Side-chain replacements in a nanobody against a YdhR family protein

The target was a YdhR family protein from Actinomycetota, with the sequence MHAIMITFDLVDMSPERYARVSAELAPSFAAVPGLLTKLWLSDVDHTRRGGLYLFTDAPSADSFLASALARSVAQNPHFGDLNVQRFAVDETATALTQPGITVVPAPVTT

The starting nanobody, numbered sequentially rather than by an antibody scheme, was QVQLQESGGGLVQPGGSLRLSCAASGTSYGFLLLGWYRQAPGKERELVASIAVDGGTKYAESVEGRFTISRDNVKNTLYLQMNSLKPEDTAMYYCRDEISESWGQGTQVTVSS

Structure prediction before any mutation:
Amino acid sequence: MHAIMITFDLVDMSPERYARVSAELAPSFAAVPGLLTKLWLSDVDHTRRGGLYLFTDAPSADSFLASALARSVAQNPHFGDLNVQRFAVDETATALTQPGITVVPAPVTT
Amino acid sequence: QVQLQESGGGLVQPGGSLRLSCAASGTSYGFLLLGWYRQAPGKERELVASIAVDGGTKYAESVEGRFTISRDNVKNTLYLQMNSLKPEDTAMYYCRDEISESWGQGTQVTVSS
């Protein structure tokens, strides 16, 4: 499994506007090949946003980062100070905290 | 910066069809999320349909199954195919870039009963 964390500041976009845009984009992210789950992230003030993406494998994560969806987010000036971090999942240690489950999306709280 | 120009509106009979177009330009970063809105006289502007850059769509309940949103990412053109038109579909139709909140000037659709 492979994890990607993408974070950014909202530029000339309110937190409420971002929430509406996110709801409209959610089906597109849910349809990303090899994406097991996306945790939608927000800071305390709701002005730095992002996602933690869990992919089945590294090629799926690579394909997402090359996608029109990912590029449109990364190149858009309304998403400033964009940071991308990529991790291989330590599956041995992860299994110790999730016995009997391969991957289960955490409940989203807003 | 973002420029949106609608076309393809007109007068149509109930049960007829129209295809609206919106030419989008004015940015190098493309259009992540585009939408069609409509405003009937004396009513608030309402979302009709939206489409993401990857083709993901959302429709208002009142138009689902009758209207189809699509886009051409090479031409940056947004489309709305409107079938089985009803008099209540009569409105000014607007194209919007949801990220920049830019609006087009609108194109009139009139369905005469």

All structures were computed rather than measured, so every effect on binding is a prediction.

The first design carried Gly30Leu in the binder's CDR1, and the predicted outcome was a loss of affinity. Neither the starting nanobody nor this variant could be placed reliably on the target, so no contacts explained the difference. The starting sequence remained the working design.

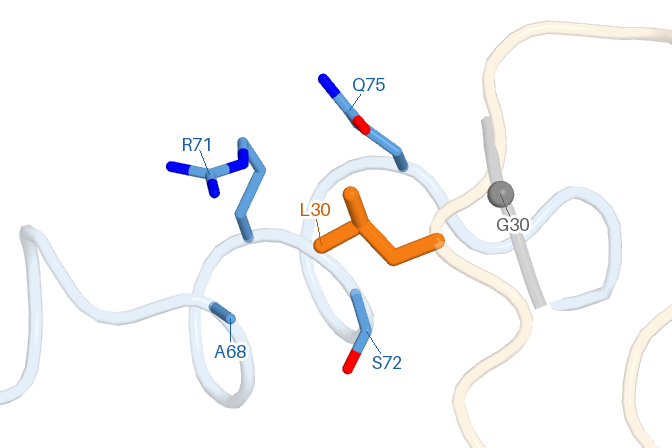
Gly30Leu near target Ala68, Arg71, Ser72 and Gln75, with the old side chain in gray, the new one in orange and target residues in blue. Dashes in these pictures mark polar contacts in a single prediction; the text goes by what most predictions agree on, which may be fewer bonds.

With Phe31Pro, also in CDR1, the modelled interface was better than that of the working design. The nanobody now took up a credible position on the target, although Pro31 itself made no consistent contact. Because proline restricts the backbone, it may have favored a loop shape that presented its neighbors well. The replacement was carried forward.

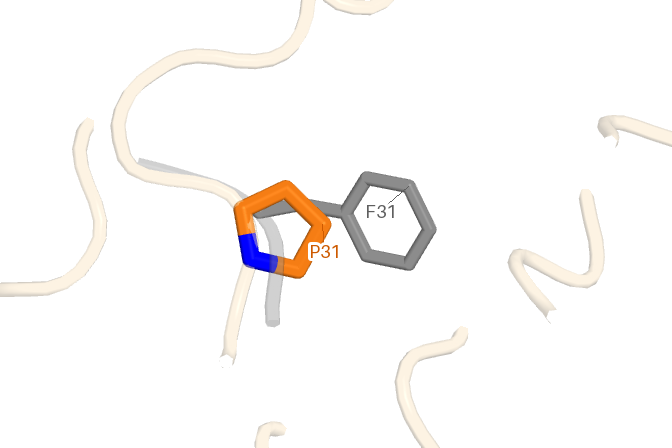
Phe31Pro, with no target residue near enough to be drawn.

When Leu32Phe was introduced in CDR1, the predicted interaction suffered greatly. Leu32 had rested against target Ser72, Val73 and Phe79, whereas the variant had no dependable binding mode. This largely hydrophobic patch perhaps lacked room for a rigid aromatic ring.

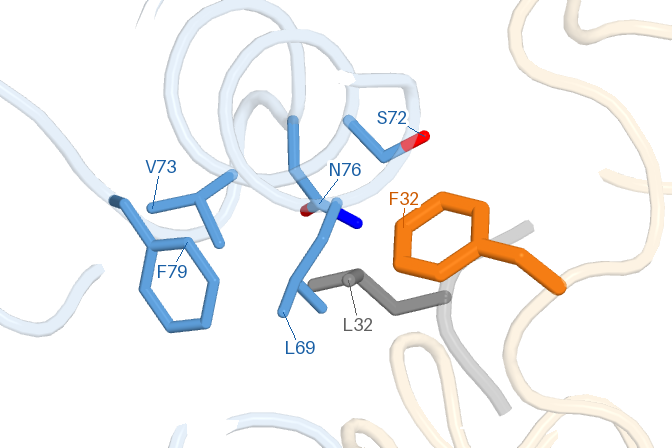
Leu32Phe laid onto the earlier design's pose, beside target Leu69, Ser72, Val73, Asn76 and Phe79.

If the binder carried Leu32Ile, its affinity was expected to hold roughly steady. Isoleucine kept the contacts with target Ser72, Val73 and Phe79 and added Leu25 and Asn76. The patch apparently accepted either aliphatic isomer, but the extra contacts brought no clear advantage, and Leu32 was retained.

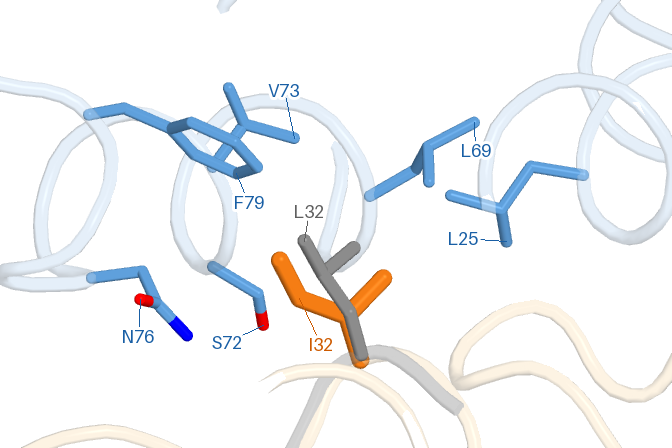
Leu32Ile among target Leu25, Leu69, Ser72, Val73, Asn76 and Phe79.

For the Glu98Phe variant in CDR3, the computed strength of binding shrank sharply. Glu98 had only grazed target Arg17 and Val21, yet without it the nanobody could not be positioned reliably. Such light contacts did not explain the loss, although a longer-range attraction between glutamate and the target's arginines may have mattered.

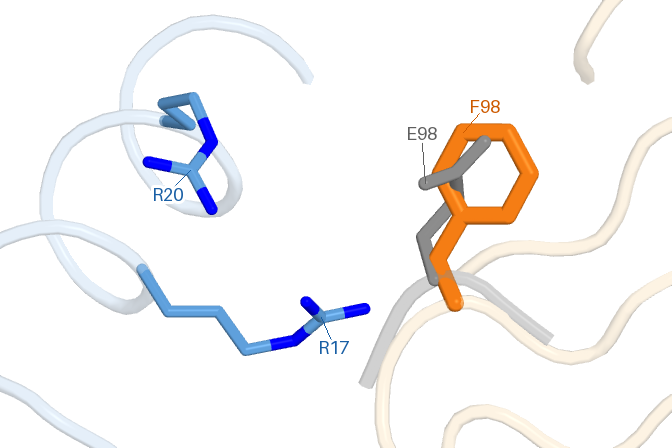
Glu98Phe near target Arg17 and Arg20.

For Arg96Gly, also in CDR3, the prediction was a large loss of affinity. Arg96 had made no persistent contact with the target, but the variant gave no convincing complex. The cause may have lain within the binder, where glycine could have loosened the base of the loop.

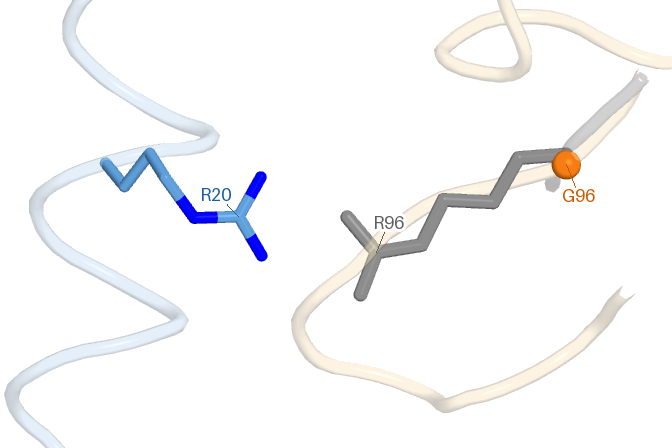
Arg96Gly laid onto the earlier design's pose, near target Arg20.

Asp54Thr in CDR2 gave a modelled interface worse than that of the working design. Asp54 had lain against target Ser28 and formed a hydrogen bond with it, while the variant's placement was uncertain. Threonine can also form hydrogen bonds, but its branched, neutral side chain probably could not reproduce the aspartate's geometry.

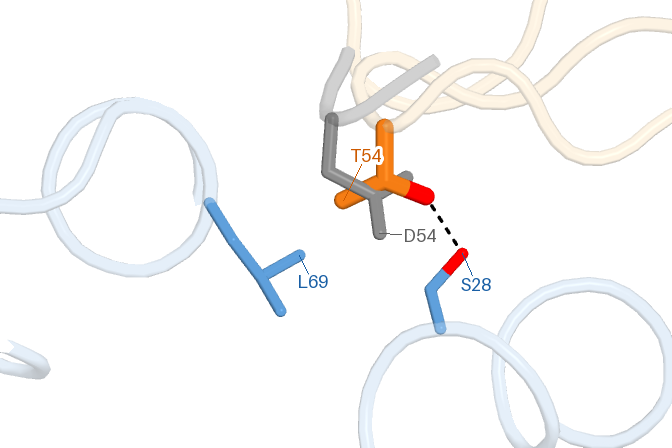
Asp54Thr beside target Ser28 and Leu69.

With Ser50Tyr in CDR2, the predicted interaction with the target suffered. Serine had scarcely reached target Glu24, and tyrosine made fuller contact with it. Covering a carboxylate with a bulky ring may have cost more in lost hydration than it returned in packing.

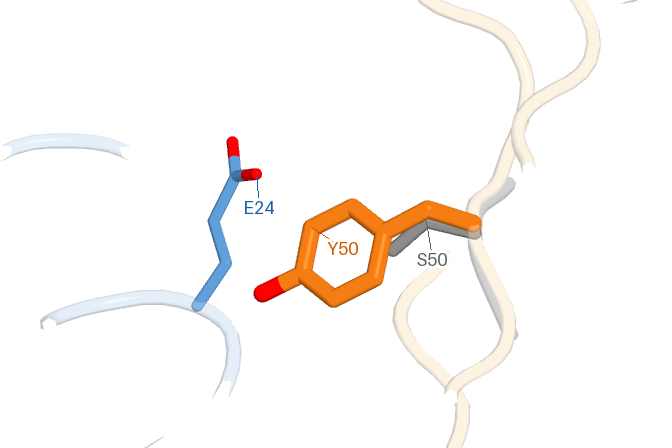
Ser50Tyr beside target Glu24.

When the binder carried Gly30Leu, this time alongside Pro31, its affinity was expected to rise. Both glycine and leucine formed a backbone hydrogen bond to target Ser72, so no new contact accounted for the gain. Since the same replacement had been unfavorable beside Phe31, its effect seemed to depend on the loop, with leucine perhaps steadying a shape that proline had made available. Leu30 joined Pro31 in the working design.

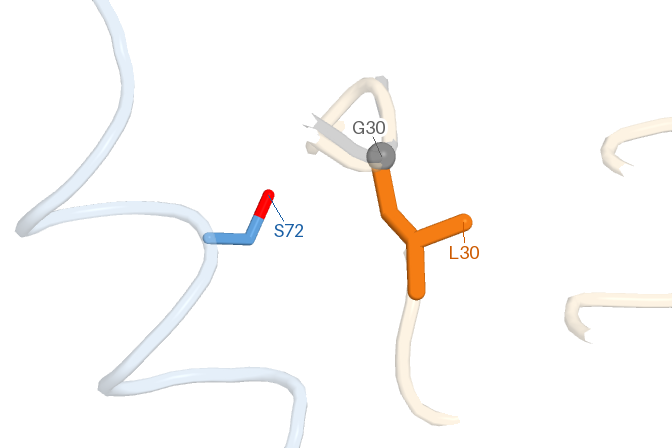
Gly30Leu beside target Ser72.

For the Leu33Lys variant in CDR1, the predicted strength of binding fell steeply. Leu33 had sat against target Glu24 and Leu25, and lysine left the complex without a well-defined arrangement. Although lysine could in principle have paired with Glu24, the site seemed to depend more on compact nonpolar packing.

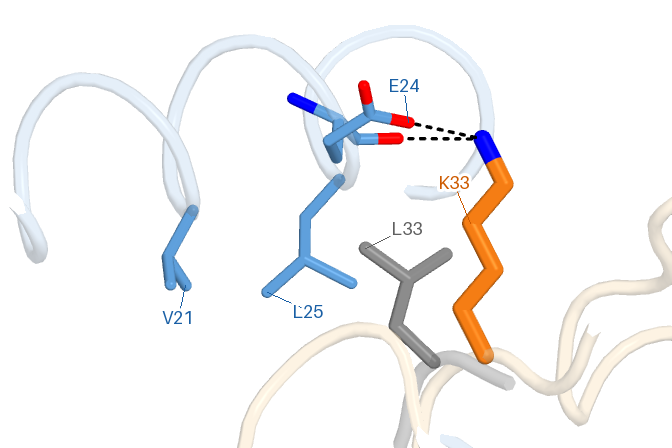
Leu33Lys near target Val21, Glu24 and Leu25.

The next design carried Pro31Tyr, and the predicted outcome was a large loss of affinity. In the working design Pro31 only brushed target Ser72, yet with tyrosine no reliable placement was found. This recalled the starting phenylalanine and suggested that the position mattered mainly for the shape of CDR1.

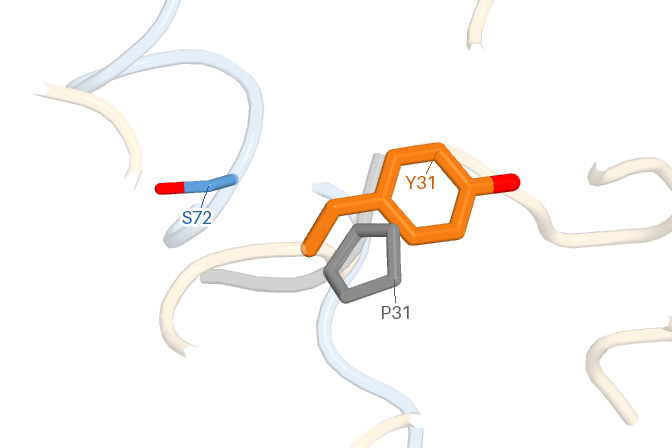
Pro31Tyr near target Ser72.

With Pro31Asn, the modelled interface was far worse than that of the working design. Proline's marginal contact with target Ser72 again gave way to an uncertain complex. As a small polar residue had fared poorly too, aromatic bulk alone was an unlikely explanation, which strengthened the case for proline's backbone constraint.

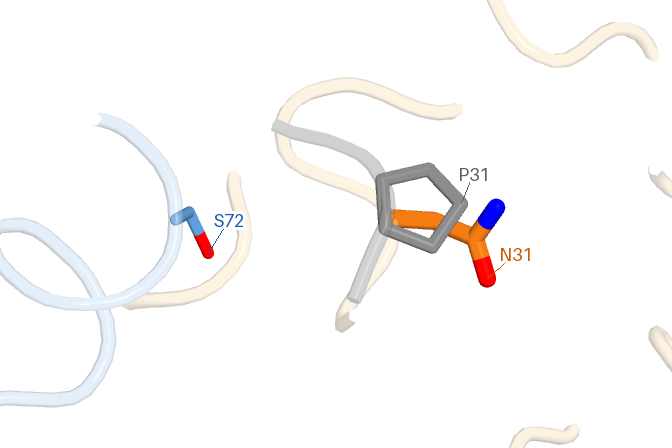
Pro31Asn near target Ser72.

On introducing Leu33Phe, the computed interaction suffered severely. Phenylalanine still met target Glu24 and Leu25, and a close approach between binder Arg96 and target Arg20 disappeared. Separating like charges should ordinarily help, so the contacts did not explain the result. Taken with the lysine variant, it suggested that position 33 required leucine's shape as well as its hydrophobicity.

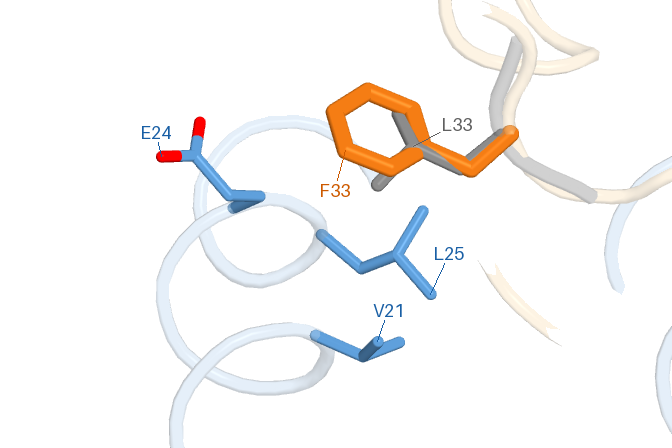
Leu33Phe near target Val21, Glu24 and Leu25.

If the binder carried Gly56Ile in CDR2, its affinity was predicted to rise. Glycine had made only glancing contact with target Ser28, whereas isoleucine settled against both Pro27 and Ser28. The branched side chain probably covered helical surface that glycine had left exposed, including the nonpolar proline ring. Ile56 was added to the working design.

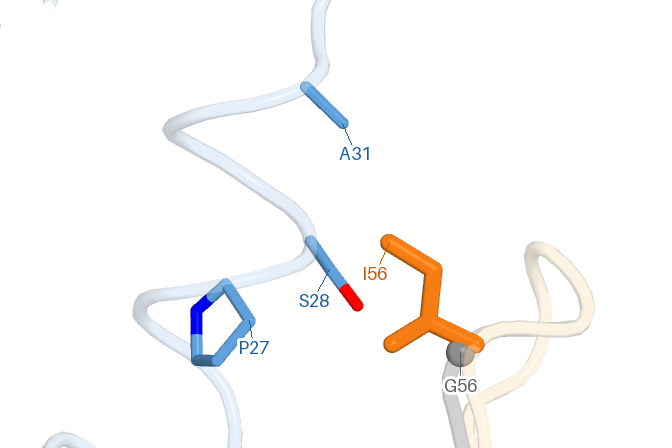
Gly56Ile beside target Pro27, Ser28 and Ala31.

For the Glu101Leu variant in CDR3, the computed strength of binding persisted at about the same level. Leucine stayed against target Arg17 but gave up glutamate's salt bridge to it, while binder Leu32 gained contact with target Ser72. The salt bridge may have been worth little, as exposed ones often are, or packing may have compensated for it. Glu101 was kept.

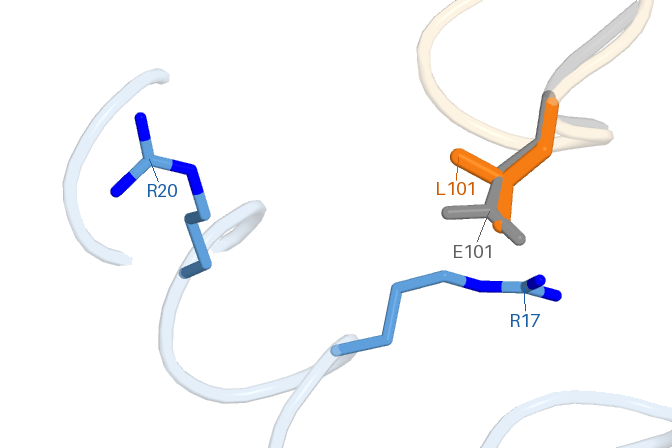
Glu101Leu near target Arg17 and Arg20.

For Leu32Met, the prediction was a loss of affinity. Leu32 at this stage contacted target Leu25, Val73 and Phe79, and methionine exchanged Phe79 for Ser72. Binder Leu30 also lost its backbone hydrogen bond to target Ser72, and binder Ile56 drew away from target Ser28. The longer, flexible side chain appeared to seat the nanobody differently from the branched leucine.

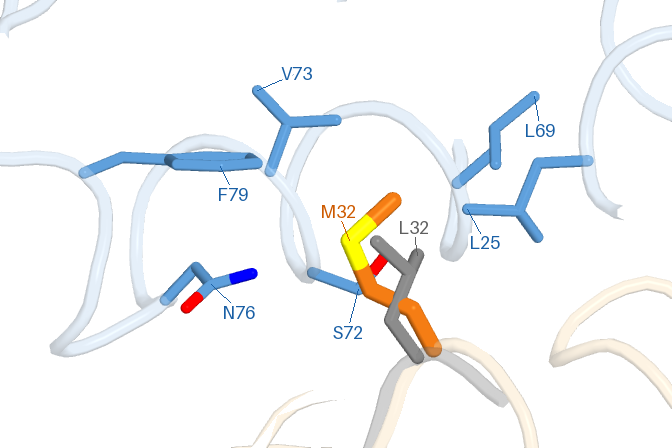
Leu32Met among target Leu25, Leu69, Ser72, Val73, Asn76 and Phe79.

Ser100Thr in CDR3 produced a modelled interface worse than that of the working design. Serine had lightly touched target His78, and threonine skimmed both Pro77 and His78. Elsewhere, binder Leu32 gained packing and a backbone hydrogen bond with target Ser72 but lost Phe79, while binder Leu33 and Ile99 parted from target Leu25 and His78, respectively. One added methyl group may thus have shifted the binder at the expense of hydrophobic packing.

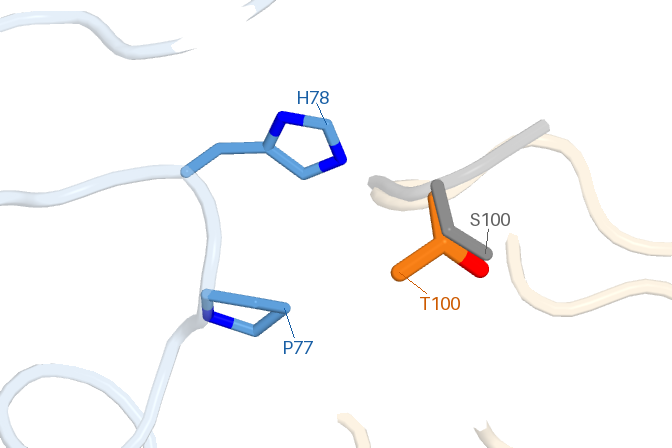
Ser100Thr beside target Pro77 and His78.

With Val53Ile in CDR2, the predicted interaction was essentially unaffected. Isoleucine kept valine's contacts with target Ala68 and Leu69 but not Ser72, which binder Leu32 picked up, and binder Ile56 lost contact with target Ser28. These changes appeared to balance, and Val53 was retained.

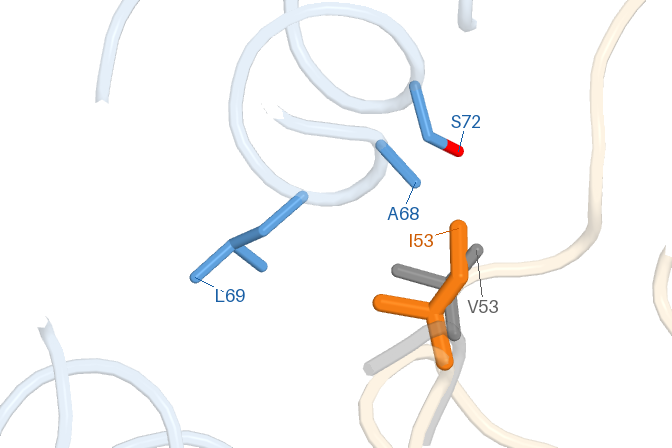
Val53Ile beside target Ala68, Leu69 and Ser72.

The best design overall combined Gly30Leu, Phe31Pro and Gly56Ile. It was predicted to bind far better than the starting nanobody, although its interface was modelled with only moderate confidence. Its sequence was QVQLQESGGGLVQPGGSLRLSCAASGTSYLPLLLGWYRQAPGKERELVASIAVDGITKYAESVEGRFTISRDNVKNTLYLQMNSLKPEDTAMYYCRDEISESWGQGTQVTVSS

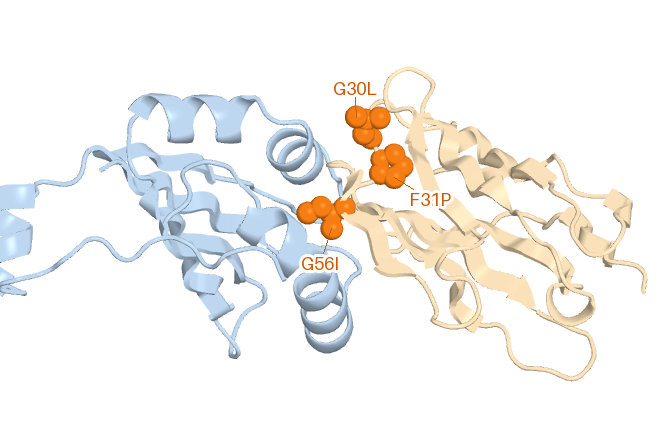
The whole final complex, with the target in pale blue, the binder in pale orange and the side chains from Gly30Leu, Phe31Pro and Gly56Ile as orange spheres.

In this model, all three binder loops engaged a mostly helical site. In CDR1, Leu32 lay against target Leu25, Val73 and Phe79, Leu33 against target Glu24 and Leu25, and Tyr29 against target Gln75, Asn76 and Pro77, while Leu30 made a backbone hydrogen bond to target Ser72. In CDR2, Val53 covered target Ala68, Leu69 and Ser72, Asp54 hydrogen-bonded to target Ser28, and Ile56 met target Pro27 and Ser28. In CDR3, Ile99 contacted target Val21 and His78 and made a backbone hydrogen bond to target Arg17, the salt-bridge partner of binder Glu101. Tyr29 and Ile99 were never varied, so their preferences remained untested.

The predictions favored branched aliphatic side chains at the binder's packing positions: leucine or isoleucine at 32, leucine at 33, valine or isoleucine at 53, and isoleucine at 56. They also favored proline at 31, leucine at 30 once that proline was present, and aspartate at 54, while position 101 accepted glutamate or leucine. They disfavored aromatic rings at 31, 32, 33, 50 and 98, as well as asparagine at 31, methionine at 32, lysine at 33, glycine at 96 and threonine at 54 or 100. Even residues that made little contact with the target, notably Pro31, Arg96 and Glu98, were predicted to be worth preserving.